User: The target is the bacterial ribonuclease VapC: MTAYVLDTSAVLALVLHEPGGERVVDVLEQSVIDAVNLAEVVTKLNDAGYTDDTVRASIAALGLTVLALDGDDAIATGLLRTRTRARGLSLGDRACLARAASLDAVALTADRAWADMDIGVKVEMIR

The starting minibinder is: MNKESQIFMNLFRAIVRRADKLLEENPGISPELAEAIRRIKKRAERLIIQLEKGDDDEDSPEDAAELRKELRRARREAQ

Computed backbone of the complex, before any changes:
Amino acid sequence: MTAYVLDTSAVLALVLHEPGGERVVDVLEQSVIDAVNLAEVVTKLNDAGYTDDTVRASIAALGLTVLALDGDDAIATGLLRTRTRARGLSLGDRACLARAASLDAVALTADRAWADMDIGVKVEMIR
Amino acid sequence: MNKESQIFMNLFRAIVRRADKLLEENPGISPELAEAIRRIKKRAERLIIQLEKGDDDEDSPEDAAELRKELRRARREAQ
């Protein structure tokens, strides 16, 4: 049973040992991540200077359950734009939130822009 | 400083924490399974110490993957 959906910043907190990463570790076995958020994790690790091989090995070692974004997911992601406009959330952020809504799961994030949103989606700040 | 070593050290730390949590949440598992989980933790701890000393991290990707698989198997058996 899936209890959490990880956004990009939550996974980075684990991998880079940032504050709140320990919370992500604790729930990793009950968590999923959307493929778009994983792509952003990979992008940010490459931008930080990690090699392709290290990035691939790091992701493999985490053993994340990765979900694809299908057409219904894409529509739900797009429809969140209006309700999140003031917060400046990216497409990937909205994909994570839409997934959390669809699974009745908690979205885990380190991004303060997500704090106290009243959009009908459960959000937990890891720090 | 070797940033590649840092990322694998973080993954080994995650393994240590997950092993501790597994033991804490499953106090009724067999002594043999509990000891197996403690061995996984100790190996991750030794790998962290090796990386802190600046030892070669050539095997770190394989070590992280192997320890993750062992811990996942132990978790399934504990539940």

Reply: All structures and binding outcomes here are computed predictions, not measurements.

User: Is predicted binding diminished in the binder's R72K variant?

Reply: No, it is undiminished, at about the same level. Position 72, on the binder's third helix, makes no lasting contact with the target as either arginine or lysine, and the positive charge is preserved. The starting design remains the template, the best design so far, on which each candidate is built.

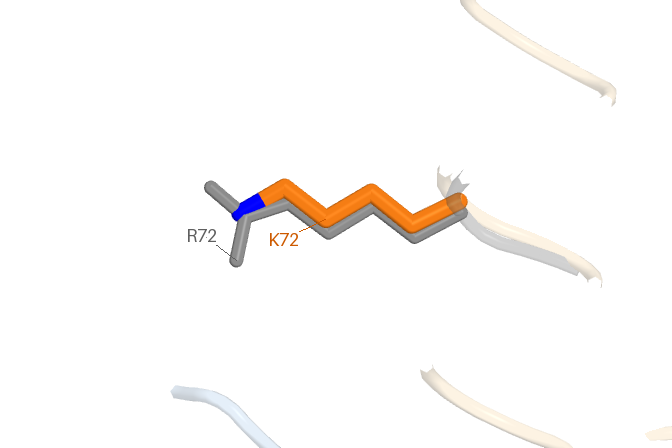
R72K, with the old side chain gray and the new one orange; target residues, blue in these close-ups, are too distant to appear here. These views use one predicted model apiece and draw its polar contacts as dashes; only those that persist from model to model count as bonds in the text.

User: Classify the predicted effect of K42A on binding as increased, decreased or unchanged.

Reply: Essentially unchanged. Position 42 lies on the binder's second helix, and neither lysine nor alanine engages the target there, so removing the charge probably costs the interface nothing. The template keeps K42.

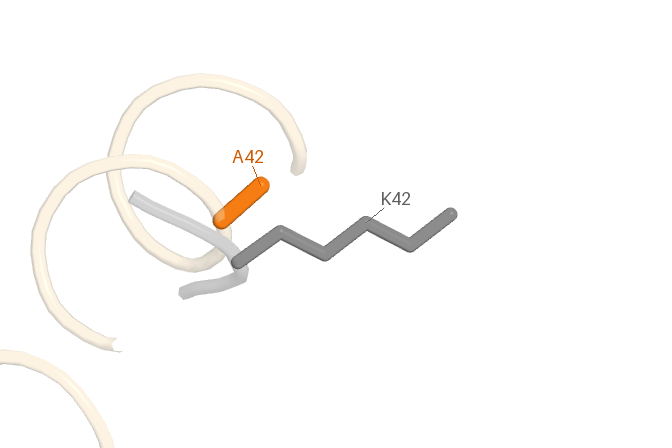
K42A, with no target residue near enough to be shown.

User: Should I7V be considered a predicted gain-of-binding variant?

Reply: No, it is expected to lose binding. I7, on the binder's first helix, rests against the target's V15 and Y50. Valine reaches the same residues but is one carbon smaller, so it probably fills this hydrophobic patch less completely. I7 stays.

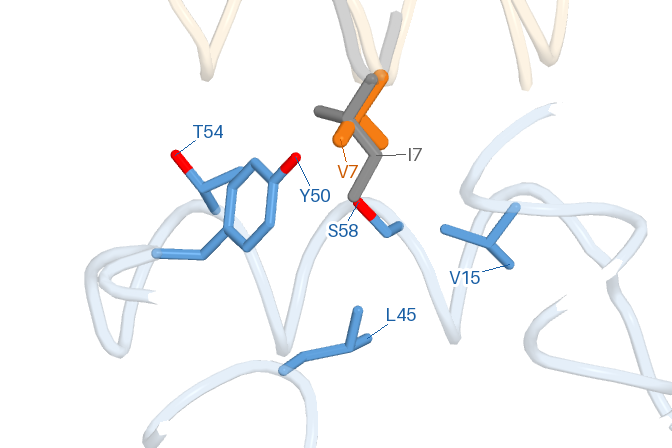
I7V beside the target's V15, L45, Y50, T54 and S58.

User: Is modelled binding better after R75M, or not?

Reply: Not better; about unchanged. R75, on the third helix, lies against the target's E29 and forms a salt bridge with it. Methionine keeps the packing without the charge, which suggests that this bridge contributes little. The change is not carried forward.

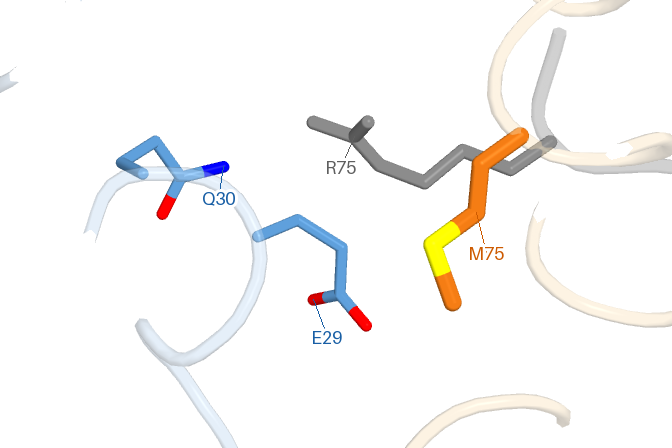
R75M with the target's E29 and Q30.

User: Would the N10L variant be expected to bind less well than the template?

Reply: Yes, far less well in the prediction. N10, on the first helix, hydrogen-bonds to the backbone of the target's V15 and nestles against V15 and H17. With leucine, the binder has no reliable placement on the target. Leucine cannot make that bond and may leave a polar backbone group covered without a partner. N10 stays.

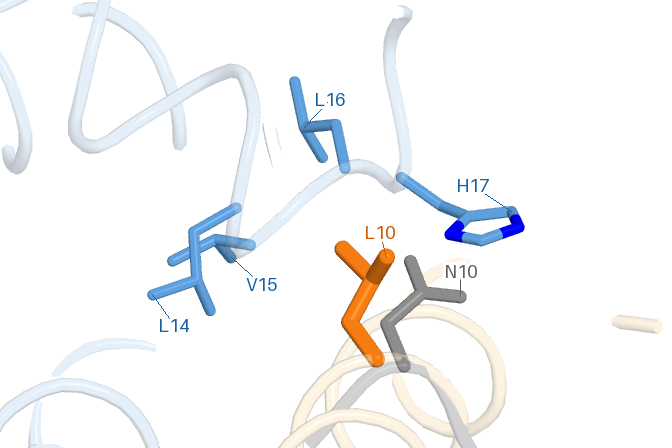
N10L, overlaid on the earlier design's pose, with the target's L14, V15, L16 and H17.

User: Is predicted binding diminished in the A14L variant?

Reply: Yes, diminished. The binder's A14, on the first helix, touches the target's V25. Leucine reaches the target's L28 as well, but farther along the helix the binder's R18 loses its packing against V25, and its K21 loses contact with D26. The extra bulk may nudge the helix away, so alanine is retained.

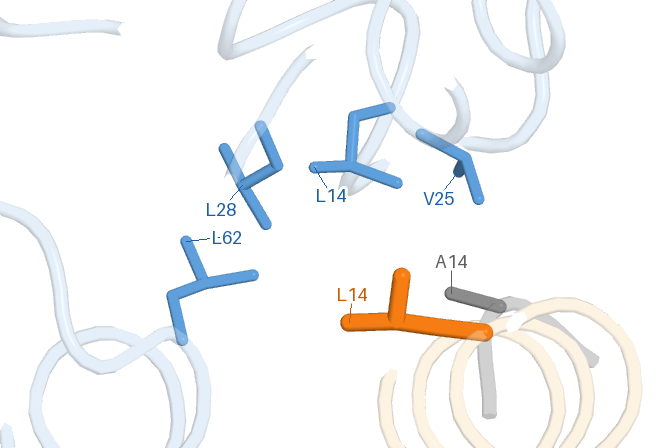
A14L among the target's L14, V25, L28 and L62.

User: How would you classify K21S: is predicted binding increased, decreased or unchanged?

Reply: Roughly unchanged. K21, on the first helix, leans on the target's D26, which the shorter serine only grazes. Meanwhile the binder's A65 gains contact with the target's A61. Either the lysine contact is minor or the new one offsets its loss. The template keeps K21.

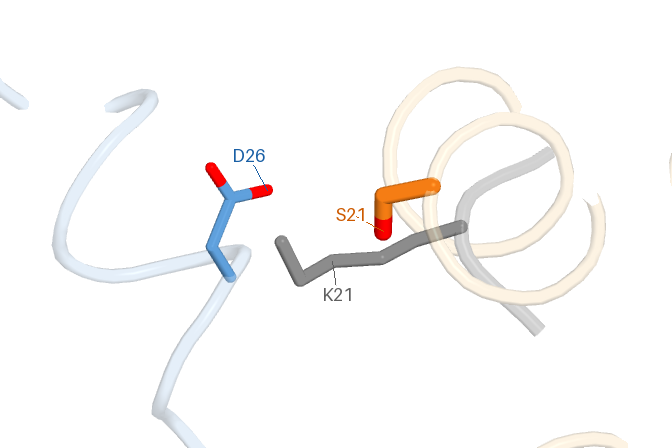
K21S next to the target's D26.

User: Does N10G count as a predicted gain-of-binding variant?

Reply: No, it loses binding in the model. Glycine gives up the hydrogen bond to the target's V15 backbone and the packing against V15 and H17. A new hydrogen bond from the binder's E4 to the target's T51 does not make up for it. Since both leucine and glycine fall short, asparagine's polar amide probably matters, and it stays.

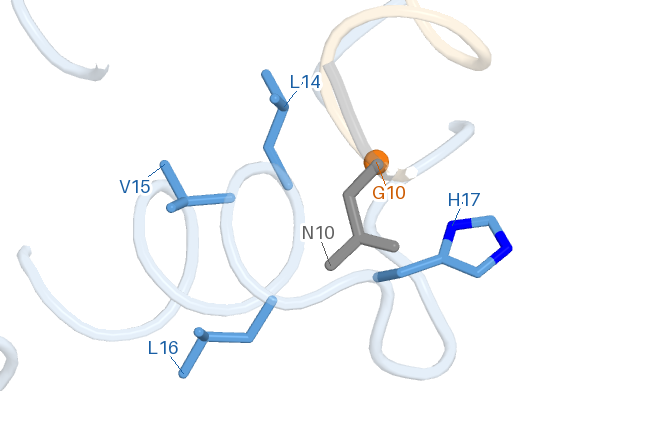
N10G near the target's L14, V15, L16 and H17.

User: Is computed binding better after R75Q, or not?

Reply: Not better; much the same. Glutamine still lies against the target's E29 but forms no salt bridge. The binder's R72 now pairs with E29, and its A65 meets the target's A61. In exchange, the binder's R18 lets go of V25 and E29, and its K21 of D26. As with methionine, the charge at 75 looks dispensable. The template is unaltered.

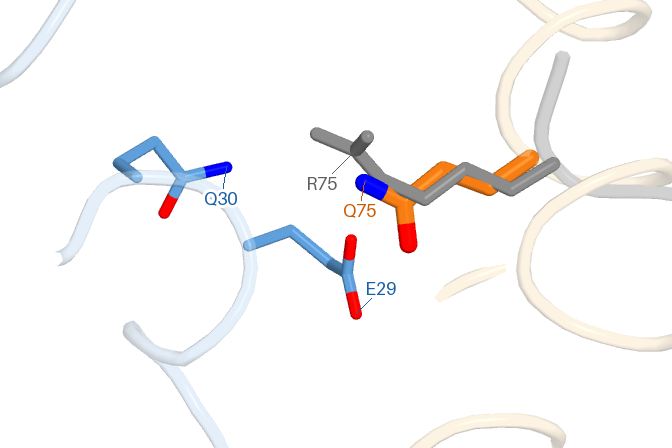
R75Q with the target's E29 and Q30.

User: Would the E4L variant be predicted to bind less well than the template?

Reply: Yes, much less well in the model. E4, near the start of the first helix, hydrogen-bonds to the target's T51 backbone and to T54, which it also packs against. The leucine candidate yields no trustworthy bound arrangement. A purely hydrocarbon side chain cannot serve these polar partners, which likely explains the drop. The change is discarded.

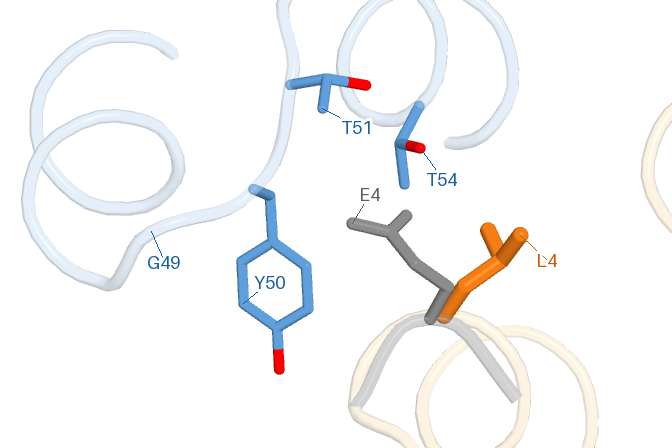
E4L by the target's G49, Y50, T51 and T54.

User: Is predicted binding diminished in the E4Q variant?

Reply: No; it is enhanced. Glutamine keeps the bonds to the target's T51 backbone and T54, adds hydrogen bonds to the G49 backbone and the T51 side chain, and now packs against Y50 and T51 too. The binder's K3 also gains contact with G49. An amide can donate hydrogen bonds as well as accept them, whereas a charged glutamate only accepts, so glutamine probably suits this loop better. The E4Q candidate becomes the template.

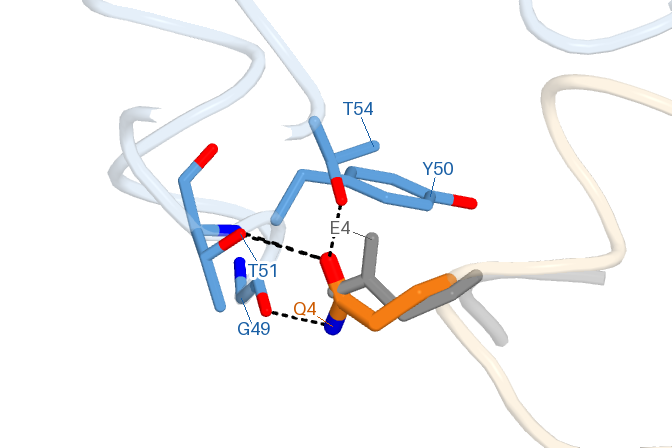
E4Q by the target's G49, Y50, T51 and T54.

User: Classify the predicted effect of L11W as increased, decreased or unchanged binding.

Reply: Greatly decreased. L11, on the first helix, sits against the target's S58 and L62. With tryptophan, no dependable complex emerges, so there are no new contacts to interpret. Its large, rigid ring system is probably too much for a space that suits leucine. L11 stays.

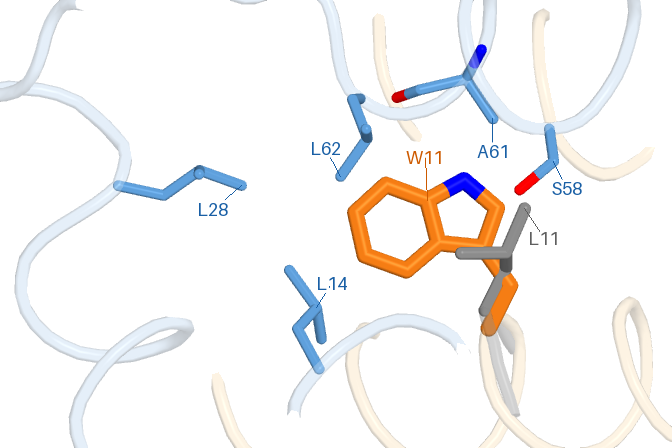
L11W among the target's L14, L28, S58, A61 and L62.

User: Should R75F be considered a predicted gain-of-binding variant?

Reply: Yes, the expected gain is large. In the current template, R75 lies against the target's E29 without a salt bridge. Phenylalanine covers both E29 and Q30. The binder's R68 also gains a salt bridge to E29, while its R18 now packs against the target's D26 and hydrogen-bonds to that residue's backbone.

Methionine and glutamine made little difference here, although on the earlier template, so the benefit plausibly comes from a flat ring lying across the loop, beyond simply removing the charge. The template now carries E4Q and R75F.

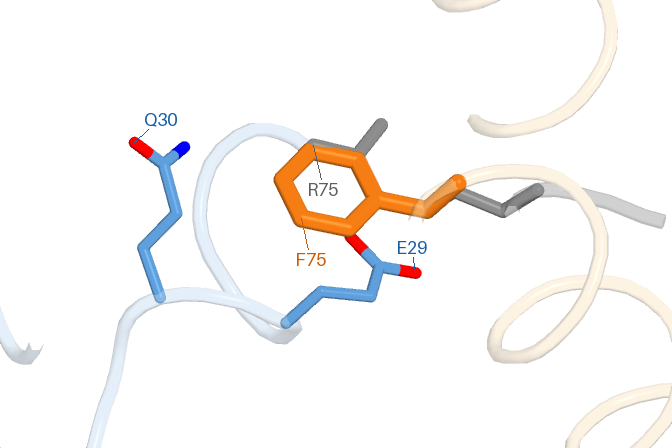
R75F with the target's E29 and Q30.

User: Is modelled binding better after A14M, or not?

Reply: Not better. It's worse. Methionine extends alanine's contact with the target's V25 to the target's L14 and L62, and the binder's R68 gains a hydrogen bond to the L62 backbone. But the binder's R72 loses its own bond to that backbone, its F8 loses contact with S58, and its R18 stops packing against D26. As with leucine, a larger side chain seems to win local contacts while unsettling the overall fit. A14 stays.

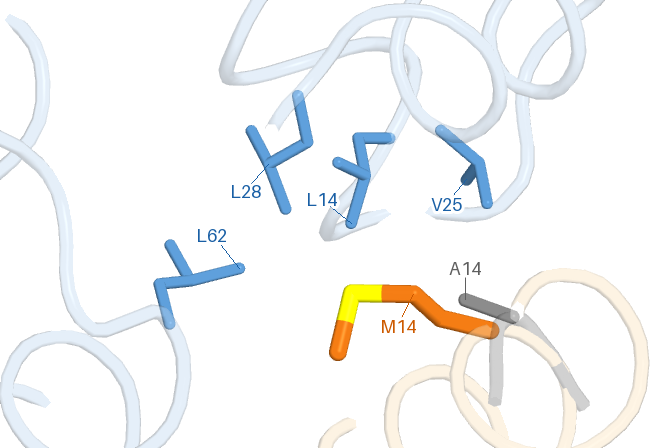
A14M among the target's L14, V25, L28 and L62.

User: Would R72K, made on the current template, be expected to bind less well?

Reply: No, about as well in the prediction. In this template R72 does reach the target, hydrogen-bonding to the L62 backbone. Lysine bonds to the neighboring G63 backbone instead, and the binder's R68 gains packing against the target's E29 and L62. Either long, basic side chain can apparently find a backbone partner here. R72 is kept.

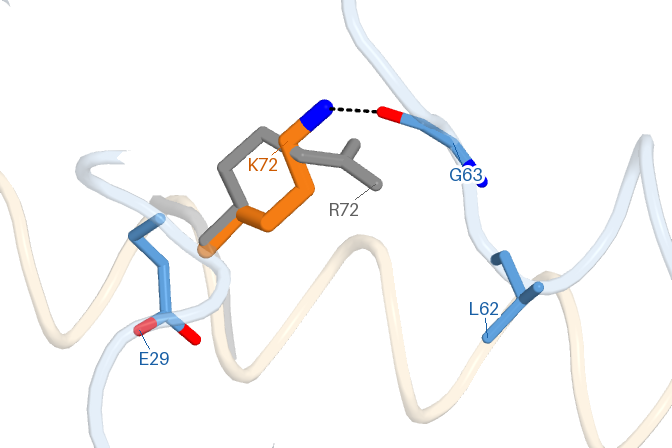
R72K with the target's E29, L62 and G63.

User: Is predicted binding diminished in the F8L variant?

Reply: Yes, greatly diminished. F8, on the first helix, spreads over T54, A57 and S58 of a target helix, whereas leucine holds no stable contact. The binder's N10 also loses its packing against the target's V15 and H17, and its R17 loses a hydrogen bond to the E22 backbone. The broad ring probably helps seat the whole first helix, and F8 is retained.

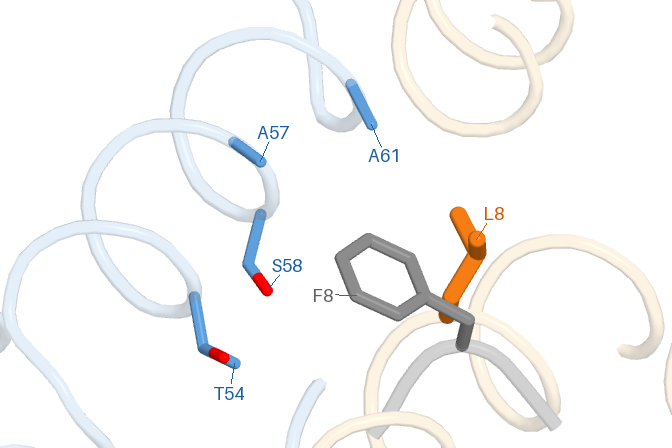
F8L facing the target's T54, A57, S58 and A61.

User: Which design is best overall, and what does this target want from a binder?

Reply: The best carries E4Q and R75F, with a confidently modelled interface and predicted binding far better than the start's. Its sequence is: MNKQSQIFMNLFRAIVRRADKLLEENPGISPELAEAIRRIKKRAERLIIQLEKGDDDEDSPEDAAELRKELRRAFREAQ

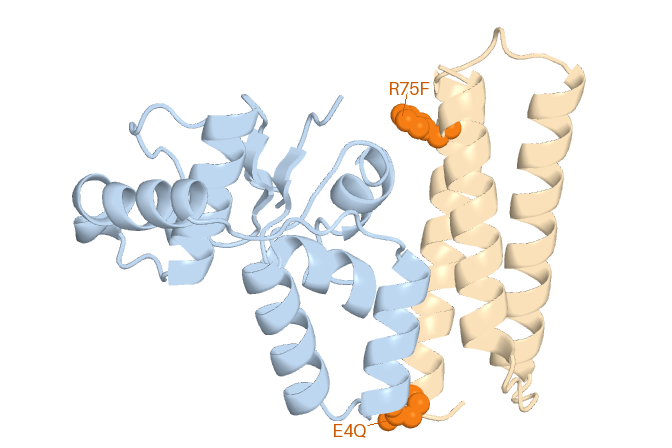
The final complex, with the target pale blue, the binder pale orange and the side chains changed by E4Q and R75F as orange spheres.

The binder's first helix carries most of the interface. The predictions favor polar amides where it meets the target's backbone: Q4 at the G49 to T51 loop, and N10 at V15. They also favor well-sized hydrophobic side chains: I7 against the target's V15, L45, Y50 and S58; F8 across T54, A57 and S58; L11 against S58 and L62; and a small A14 against V25. On the third helix, they favor an aromatic ring at 75, over the target's E29 and Q30.

The binder's R17, R18 and R68 form salt bridges with the target's D26 or E29, though no candidate tests them directly. Binder positions 21, 42 and 72 tolerate the changes tried. The predictions argue against replacing the polar side chains at 4 or 10 with leucine, stripping 10 to glycine, shrinking 7 or 8, and enlarging 11 or 14, even where the added bulk touches more of the target.